The target is an MIT domain-containing protein from Saprolegniaceae.

Target sequence: MNYGEAMTLVETAVAAEERGQYERAAQEYFMAASALQSAVQSESSPKIQQLLVVKAQQVEQWATNLFAWLAEGQPGAPPLRM

Starting antibody Fv, with heavy (HC) and light (LC) chains each numbered sequentially: VH: EVQLVESGGGLVQPGGSLRLSCAASGFTFSKYIMNWVRQAPGKGLEWVANILTHGDTPYYVDSVRGRFTISRDNAKNSLYLQMNSLRAEDTAVYYCARSGDKYSRGGPFVIEYWGQGTLVTVSS VL: DIQMTQSPSTLSASVGDRVTITCRASQSIFNNLAWYQQKPRKAPKLLIYKASNLQSGVPSRFSGSGSGTEFTLTISSLQPDDFATYYCQQYSLFPWTFGGGTKVEIK

Nothing here was measured at the bench; all structures and changes in binding are computed predictions.

Step 1 combines HC Y59I with LC S92L, and the variant is predicted to bind less tightly than the starting design. Aliphatic side chains replace an aromatic ring in CDR-H2 and a small hydroxyl side chain in CDR-L3. Neither design can be placed reliably on the target, so contacts offer no explanation. The starting sequence remains the working design.

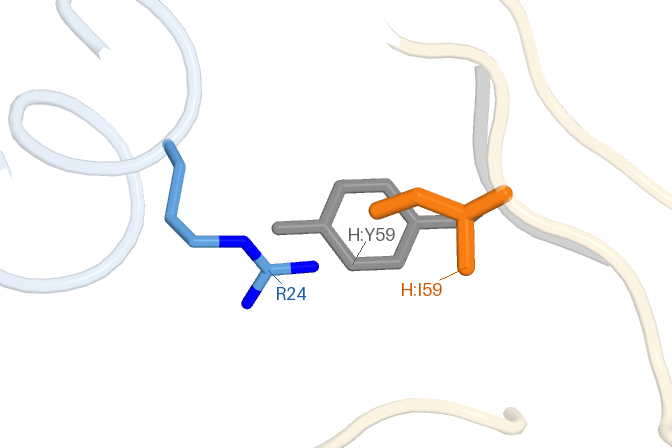
HC Y59I near target Arg24, with the old binder laid onto the new pose (old side chain gray, new side chain orange, target residues blue). In every panel, a dashed line is a polar contact in that particular model; the discussion ignores those that don't recur across predictions.

In step 2, for HC T53N with HC F109H, predicted binding is lower. An amide replaces a threonine in CDR-H2, and a smaller, more polar ring replaces a phenylalanine in CDR-H3. The binding mode is still uncertain, and the loss cannot be assigned to either mutation. Both are dropped.

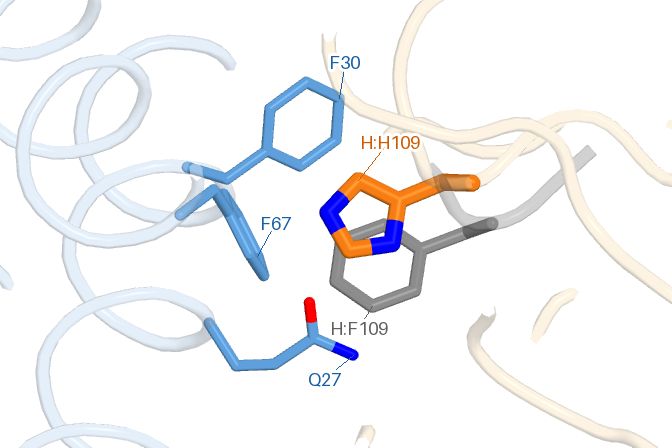
HC F109H with target Gln27, Phe30 and Phe67.

Step 3 introduces HC H54I and HC D101I, and the modelled grip on the target tightens. The antibody now adopts a defined pose, although HC Ile54 only grazes target Glu23 and HC Ile101 only grazes target Ala71. Removing the aspartate's charge may ease the approach to a surface bearing several glutamates, but the mutations are not tested separately. Both enter the working design.

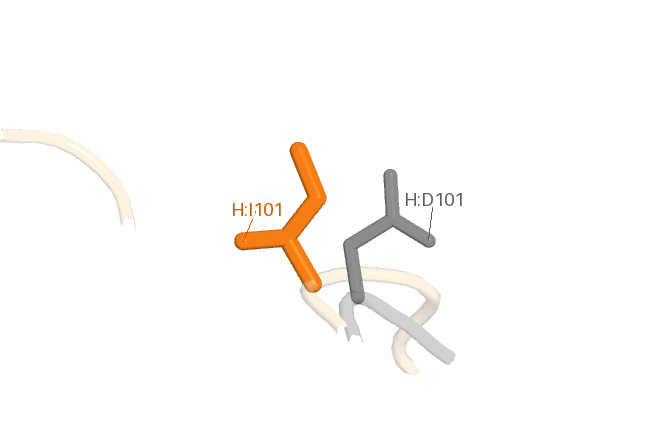
HC D101I, with the old binder laid onto the new pose and no target residue near enough to draw.

When HC T53R is introduced in step 4, predicted binding is essentially unchanged. HC Thr53 rests against target Glu23 and hydrogen-bonds to it through both backbone and side chain. Arginine keeps the packing and the backbone bond but exchanges the hydroxyl's bond for a salt bridge. Elsewhere, LC Lys50 loses its salt bridge to target Glu60, so gains and losses may cancel. Threonine stays.

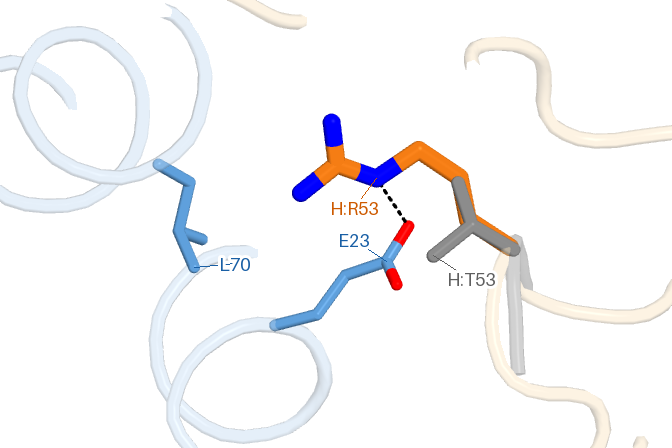
HC T53R with target Glu23 and Leu70.

The step 5 variant, HC Y103R with LC L93G, is predicted to bind far more tightly than the working design. Both positions give up contact. HC Tyr103 lay against target Ala68, whereas the arginine merely brushes target Ala71; LC Leu93 covered target Met31 and Ser34, whereas the glycine scarcely reaches Ser34.

The gains lie elsewhere: HC Leu52 meets target Gln27, HC Asp56 forms a salt bridge with target Arg24, and the LC Ser26 backbone bonds to target Gln41. The links from LC Lys50 to target Glu60 and from LC Ser92 to target Ser34 are lost. One or both mutations may let the antibody seat itself better, and both are carried forward.

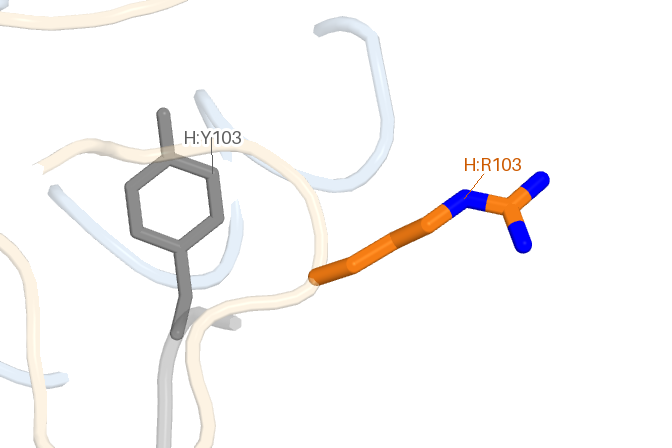
HC Y103R, with the old binder laid onto the new pose and no target residue within drawing range.

In step 6, for HC L52I with HC D56Y, computed binding is much lower. HC Leu52 had fitted against target Glu23 and Gln27, and HC Asp56 had paired with target Arg24, but the variant has no dependable pose. Tyrosine cannot form that salt bridge, and isoleucine branches closer to the backbone than leucine; either change could be responsible. Neither is kept.

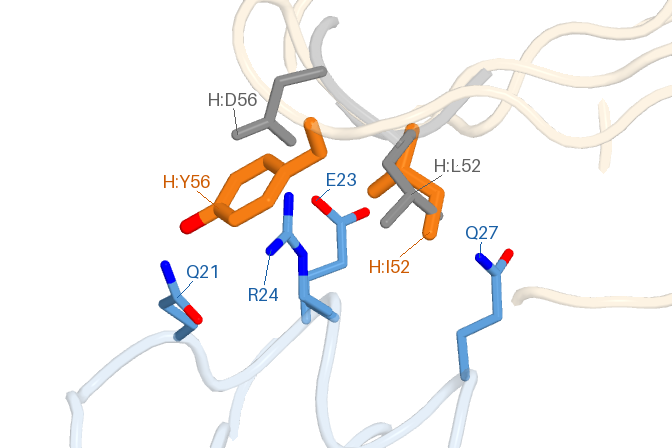
HC L52I and D56Y laid onto the earlier design's pose, with target Gln21, Glu23, Arg24 and Gln27.

Step 7 applies HC T53R to the current working design, and the predicted grip loosens. As in step 4, arginine retains the packing and backbone bond to target Glu23 while a salt bridge replaces the side-chain hydrogen bond. A flexible, charged side chain may cost as much to order and desolvate as the ion pair returns, or more. The mutation is discarded.

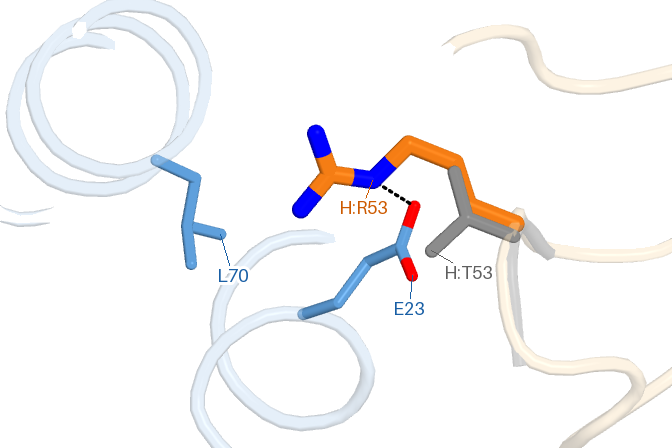
HC T53R beside target Glu23 and Leu70.

When HC G55E is introduced in step 8, predicted binding is weakened. HC Gly55 makes no lasting contact, whereas the glutamate leans on target Gln21, and the HC Ile54 backbone gains a bond to target Glu23. However, the hydrogen bond from HC Asn50 to target Gln27 and the salt bridge from HC Asp56 to target Arg24 disappear. Glycine may permit a loop shape that suits its neighbours, and it is retained.

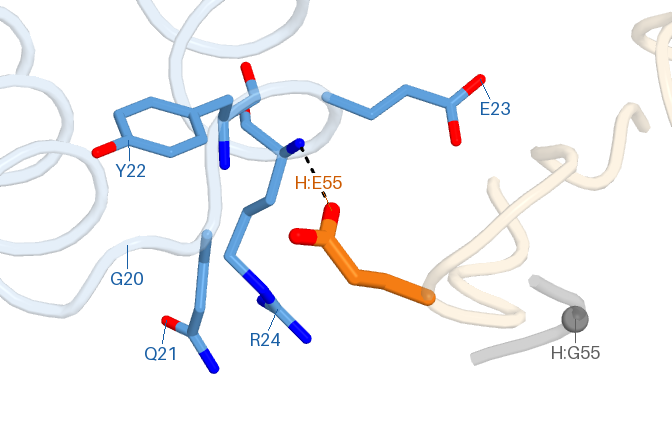
HC G55E with target Gly20 through Arg24, the old binder laid onto the new pose.

The step 9 variant, HC G107L, is predicted to bind more tightly than the working design. Neither glycine nor leucine touches the target consistently, so the contacts do not explain the gain. Leucine might restrict CDR-H3 and steady the adjacent HC Pro108 and Phe109. It joins the working design.

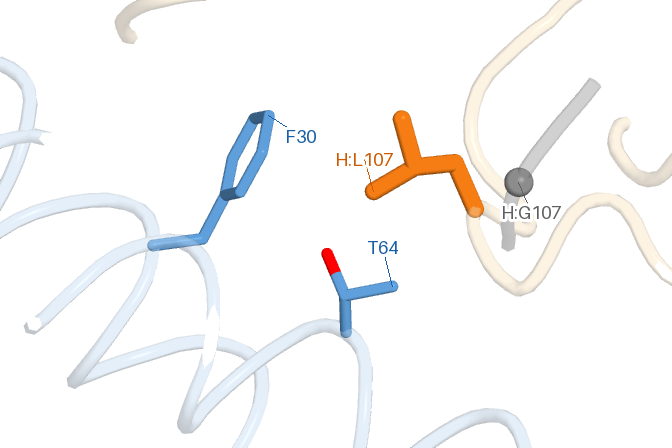
HC G107L with target Phe30 and Thr64.

In step 10, for HC S99L with HC R103F, expected binding is far lower. Neither original residue has a persistent target contact, yet making both hydrophobic leaves the complex without a well-defined arrangement. An indirect effect on the shape or charge of CDR-H3 is plausible. The pair is rejected.

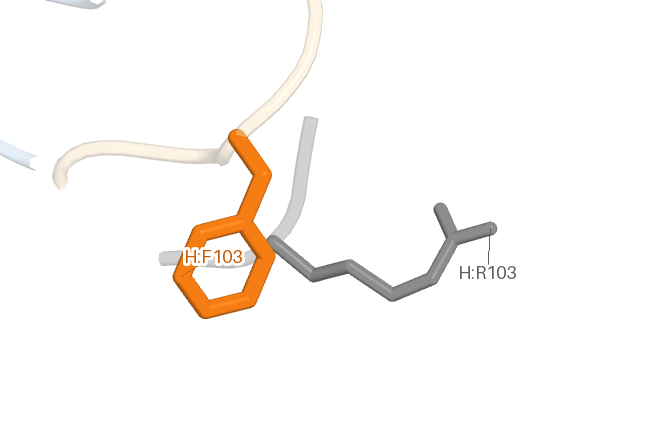
HC R103F, with no target residue close enough to show.

Step 11 pairs HC G55E with HC S104G, and the modelled grip loosens sharply. HC position 55 has no stable contact before or after. HC Gly104 skims target Ala68, Ala71 and Glu72, where the serine had no regular partner, and LC Asn32 gains contact with target Phe30. Meanwhile, target Gln27 loses its hydrogen bonds from HC Asn50 and the HC Thr57 backbone. This suggests a CDR-H2 disturbance like that in step 8, though S104G may contribute. Neither mutation is adopted.

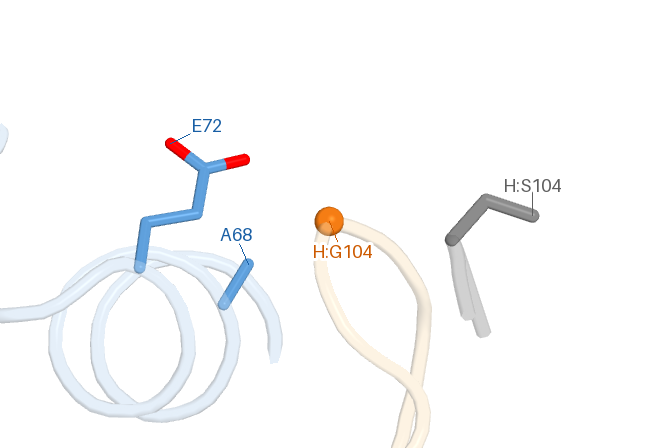
HC S104G with target Ala68 and Glu72.

When HC T53H is introduced in step 12, computed binding is weakened. Histidine keeps the backbone bond to target Glu23 but gives up threonine's side-chain bond and packing there, lying against target Leu70 and Ala71 instead. The pose shifts: HC Lys31 meets target Ala71 and pairs with target Glu72, and the HC Ile54 backbone bonds to target Glu23. In exchange, HC Tyr59 leaves target Met31, LC Ser26 loses its bond to target Gln41, and LC Gln27 loses its bond to the target Ser34 backbone. The new contacts apparently do not repay the old, and threonine stays.

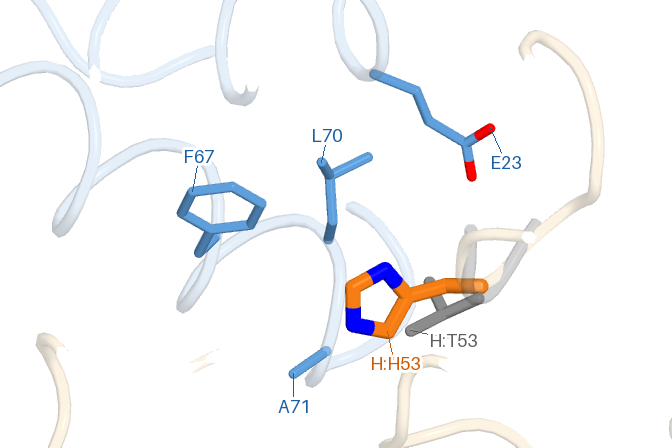
HC T53H with target Glu23, Phe67, Leu70 and Ala71, the old binder laid onto the new pose.

The step 13 variant, HC T53R with HC R103F, is predicted to bind far less tightly than the working design. HC Arg53 again trades the hydroxyl's bond for a salt bridge to target Glu23, and also reaches target Leu70. HC position 103 has no sustained contact with either side chain. These modest changes do not account for so large a loss. The working design is unchanged.

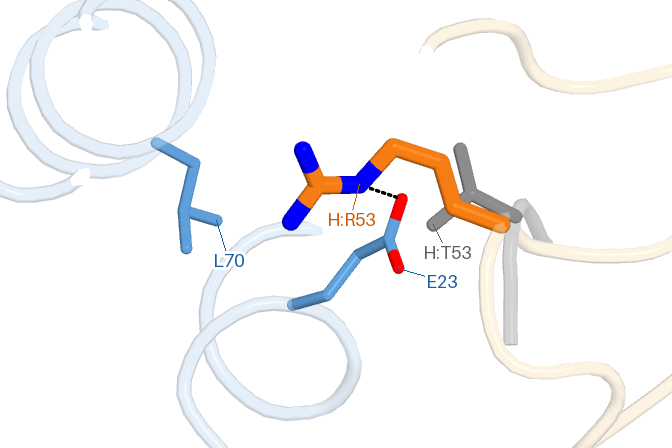
HC T53R alongside target Glu23 and Leu70.

In step 14, for HC R103F alone, predicted binding is much lower. Phenylalanine settles against target Thr64, Phe67 and Ala68, whereas arginine held no steady contact, so added packing is a poor guide here. Arginine may suit a solvent-exposed position or offer long-range attraction to the target's glutamates. This mutation could by itself explain the losses in steps 10 and 13, and it is not kept.

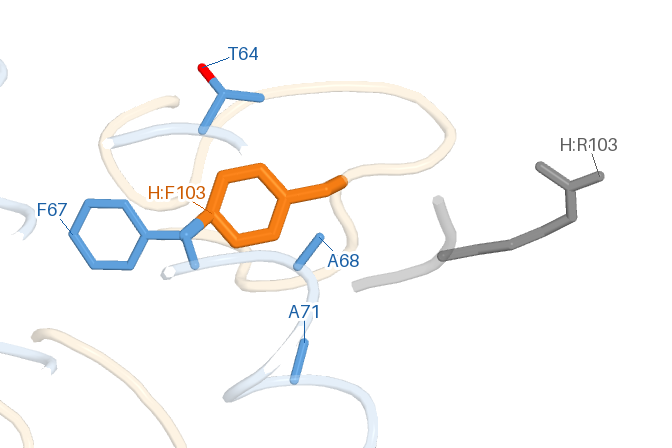
HC R103F with target Thr64, Phe67, Ala68 and Ala71, the old binder laid onto the new pose.

Step 15 combines HC T53R with HC D56N, and the computed grip loosens greatly. HC Arg53 makes the same contacts as in step 13. HC Asp56 by now touches target Arg24 only lightly, and asparagine loses even that. Since the amide is similar in size but neutral, attraction to target Arg24 may still matter, although D56N is not tested alone. Both mutations are dropped.

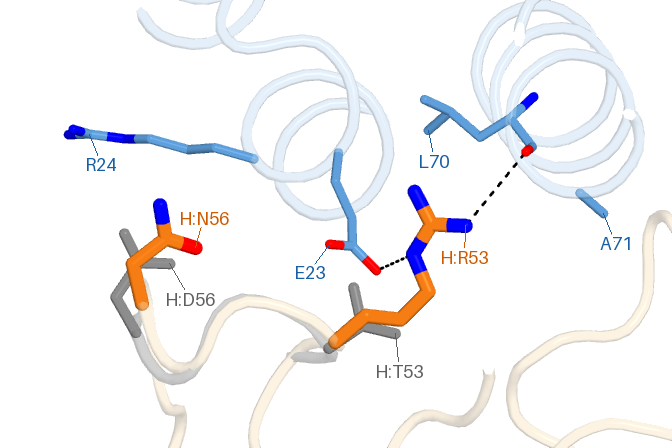
HC T53R and D56N with target Glu23, Arg24, Leu70 and Ala71.

When HC G55E and HC R103F are introduced in step 16, predicted binding is greatly weakened. Neither original residue holds a steady contact; in the variant, HC Glu55 still has none, while HC Phe103 rests on target Ala71. The bonds from HC Asn50 and Thr57 to target Gln27 are lost, as in step 11. Each mutation was unfavourable alone, so both probably contribute, and neither is retained.

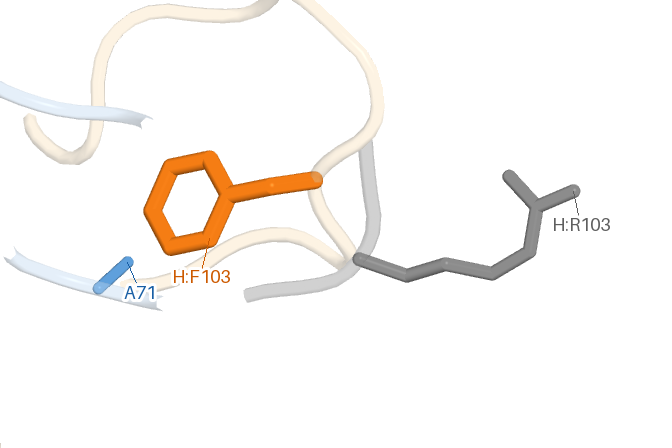
HC R103F with target Ala71.

The best design overall is the working design from step 9, carrying HC H54I, D101I, Y103R and G107L with LC L93G. It is predicted to bind far better than the start, through a confidently modelled interface.

Final sequence: VH: EVQLVESGGGLVQPGGSLRLSCAASGFTFSKYIMNWVRQAPGKGLEWVANILTIGDTPYYVDSVRGRFTISRDNAKNSLYLQMNSLRAEDTAVYYCARSGIKRSRGLPFVIEYWGQGTLVTVSS VL: DIQMTQSPSTLSASVGDRVTITCRASQSIFNNLAWYQQKPRKAPKLLIYKASNLQSGVPSRFSGSGSGTEFTLTISSLQPDDFATYYCQQYSGFPWTFGGGTKVEIK

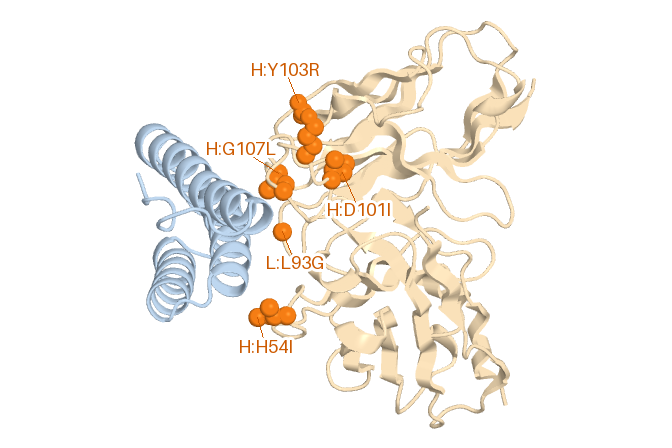
The whole final complex, with the target pale blue, the binder pale orange and side chains that differ from the start as orange spheres.

On this helical target, the predictions favor a CDR-H2 fitted closely to target Glu23, Arg24 and Gln27. HC Thr53 supplies a compact hydroxyl side chain for target Glu23, and HC Leu52 an aliphatic surface for target Glu23 and Gln27. Target Gln27 also takes hydrogen bonds from the HC Asn50 amide and the backbone of HC Thr57, which itself lies against target Arg24.

Rings provide much of the remaining packing. HC Tyr59 covers target Gln27 and Met31, HC Phe109 meets target Gln27, Phe30 and Phe67, and HC Pro108 adjoins target Phe67. LC Phe94 and Trp96 contact target Gln27 and Phe30, respectively, and LC Phe30 spans target Gln37, Ala56, Gln57 and Glu60. Polar CDR-L1 groups complete the site, with the LC Ser26 backbone bonding to target Gln41, LC Gln27 to target Ser34, and LC Asn32 to target Glu60.

The retained mutations make little direct contact and presumably act indirectly. The predictions favor leucine at HC 107 and arginine at HC 103, while the isoleucines at HC 54 and 101 and glycine at LC 93 are supported only as parts of pairs. They also favor keeping glycine at HC 55 and, less certainly, an acid at HC 56. They argue against arginine or histidine at HC 53, glutamate at HC 55, phenylalanine at HC 103, and new contacts that come at the expense of the hydrogen bonds to target Gln27.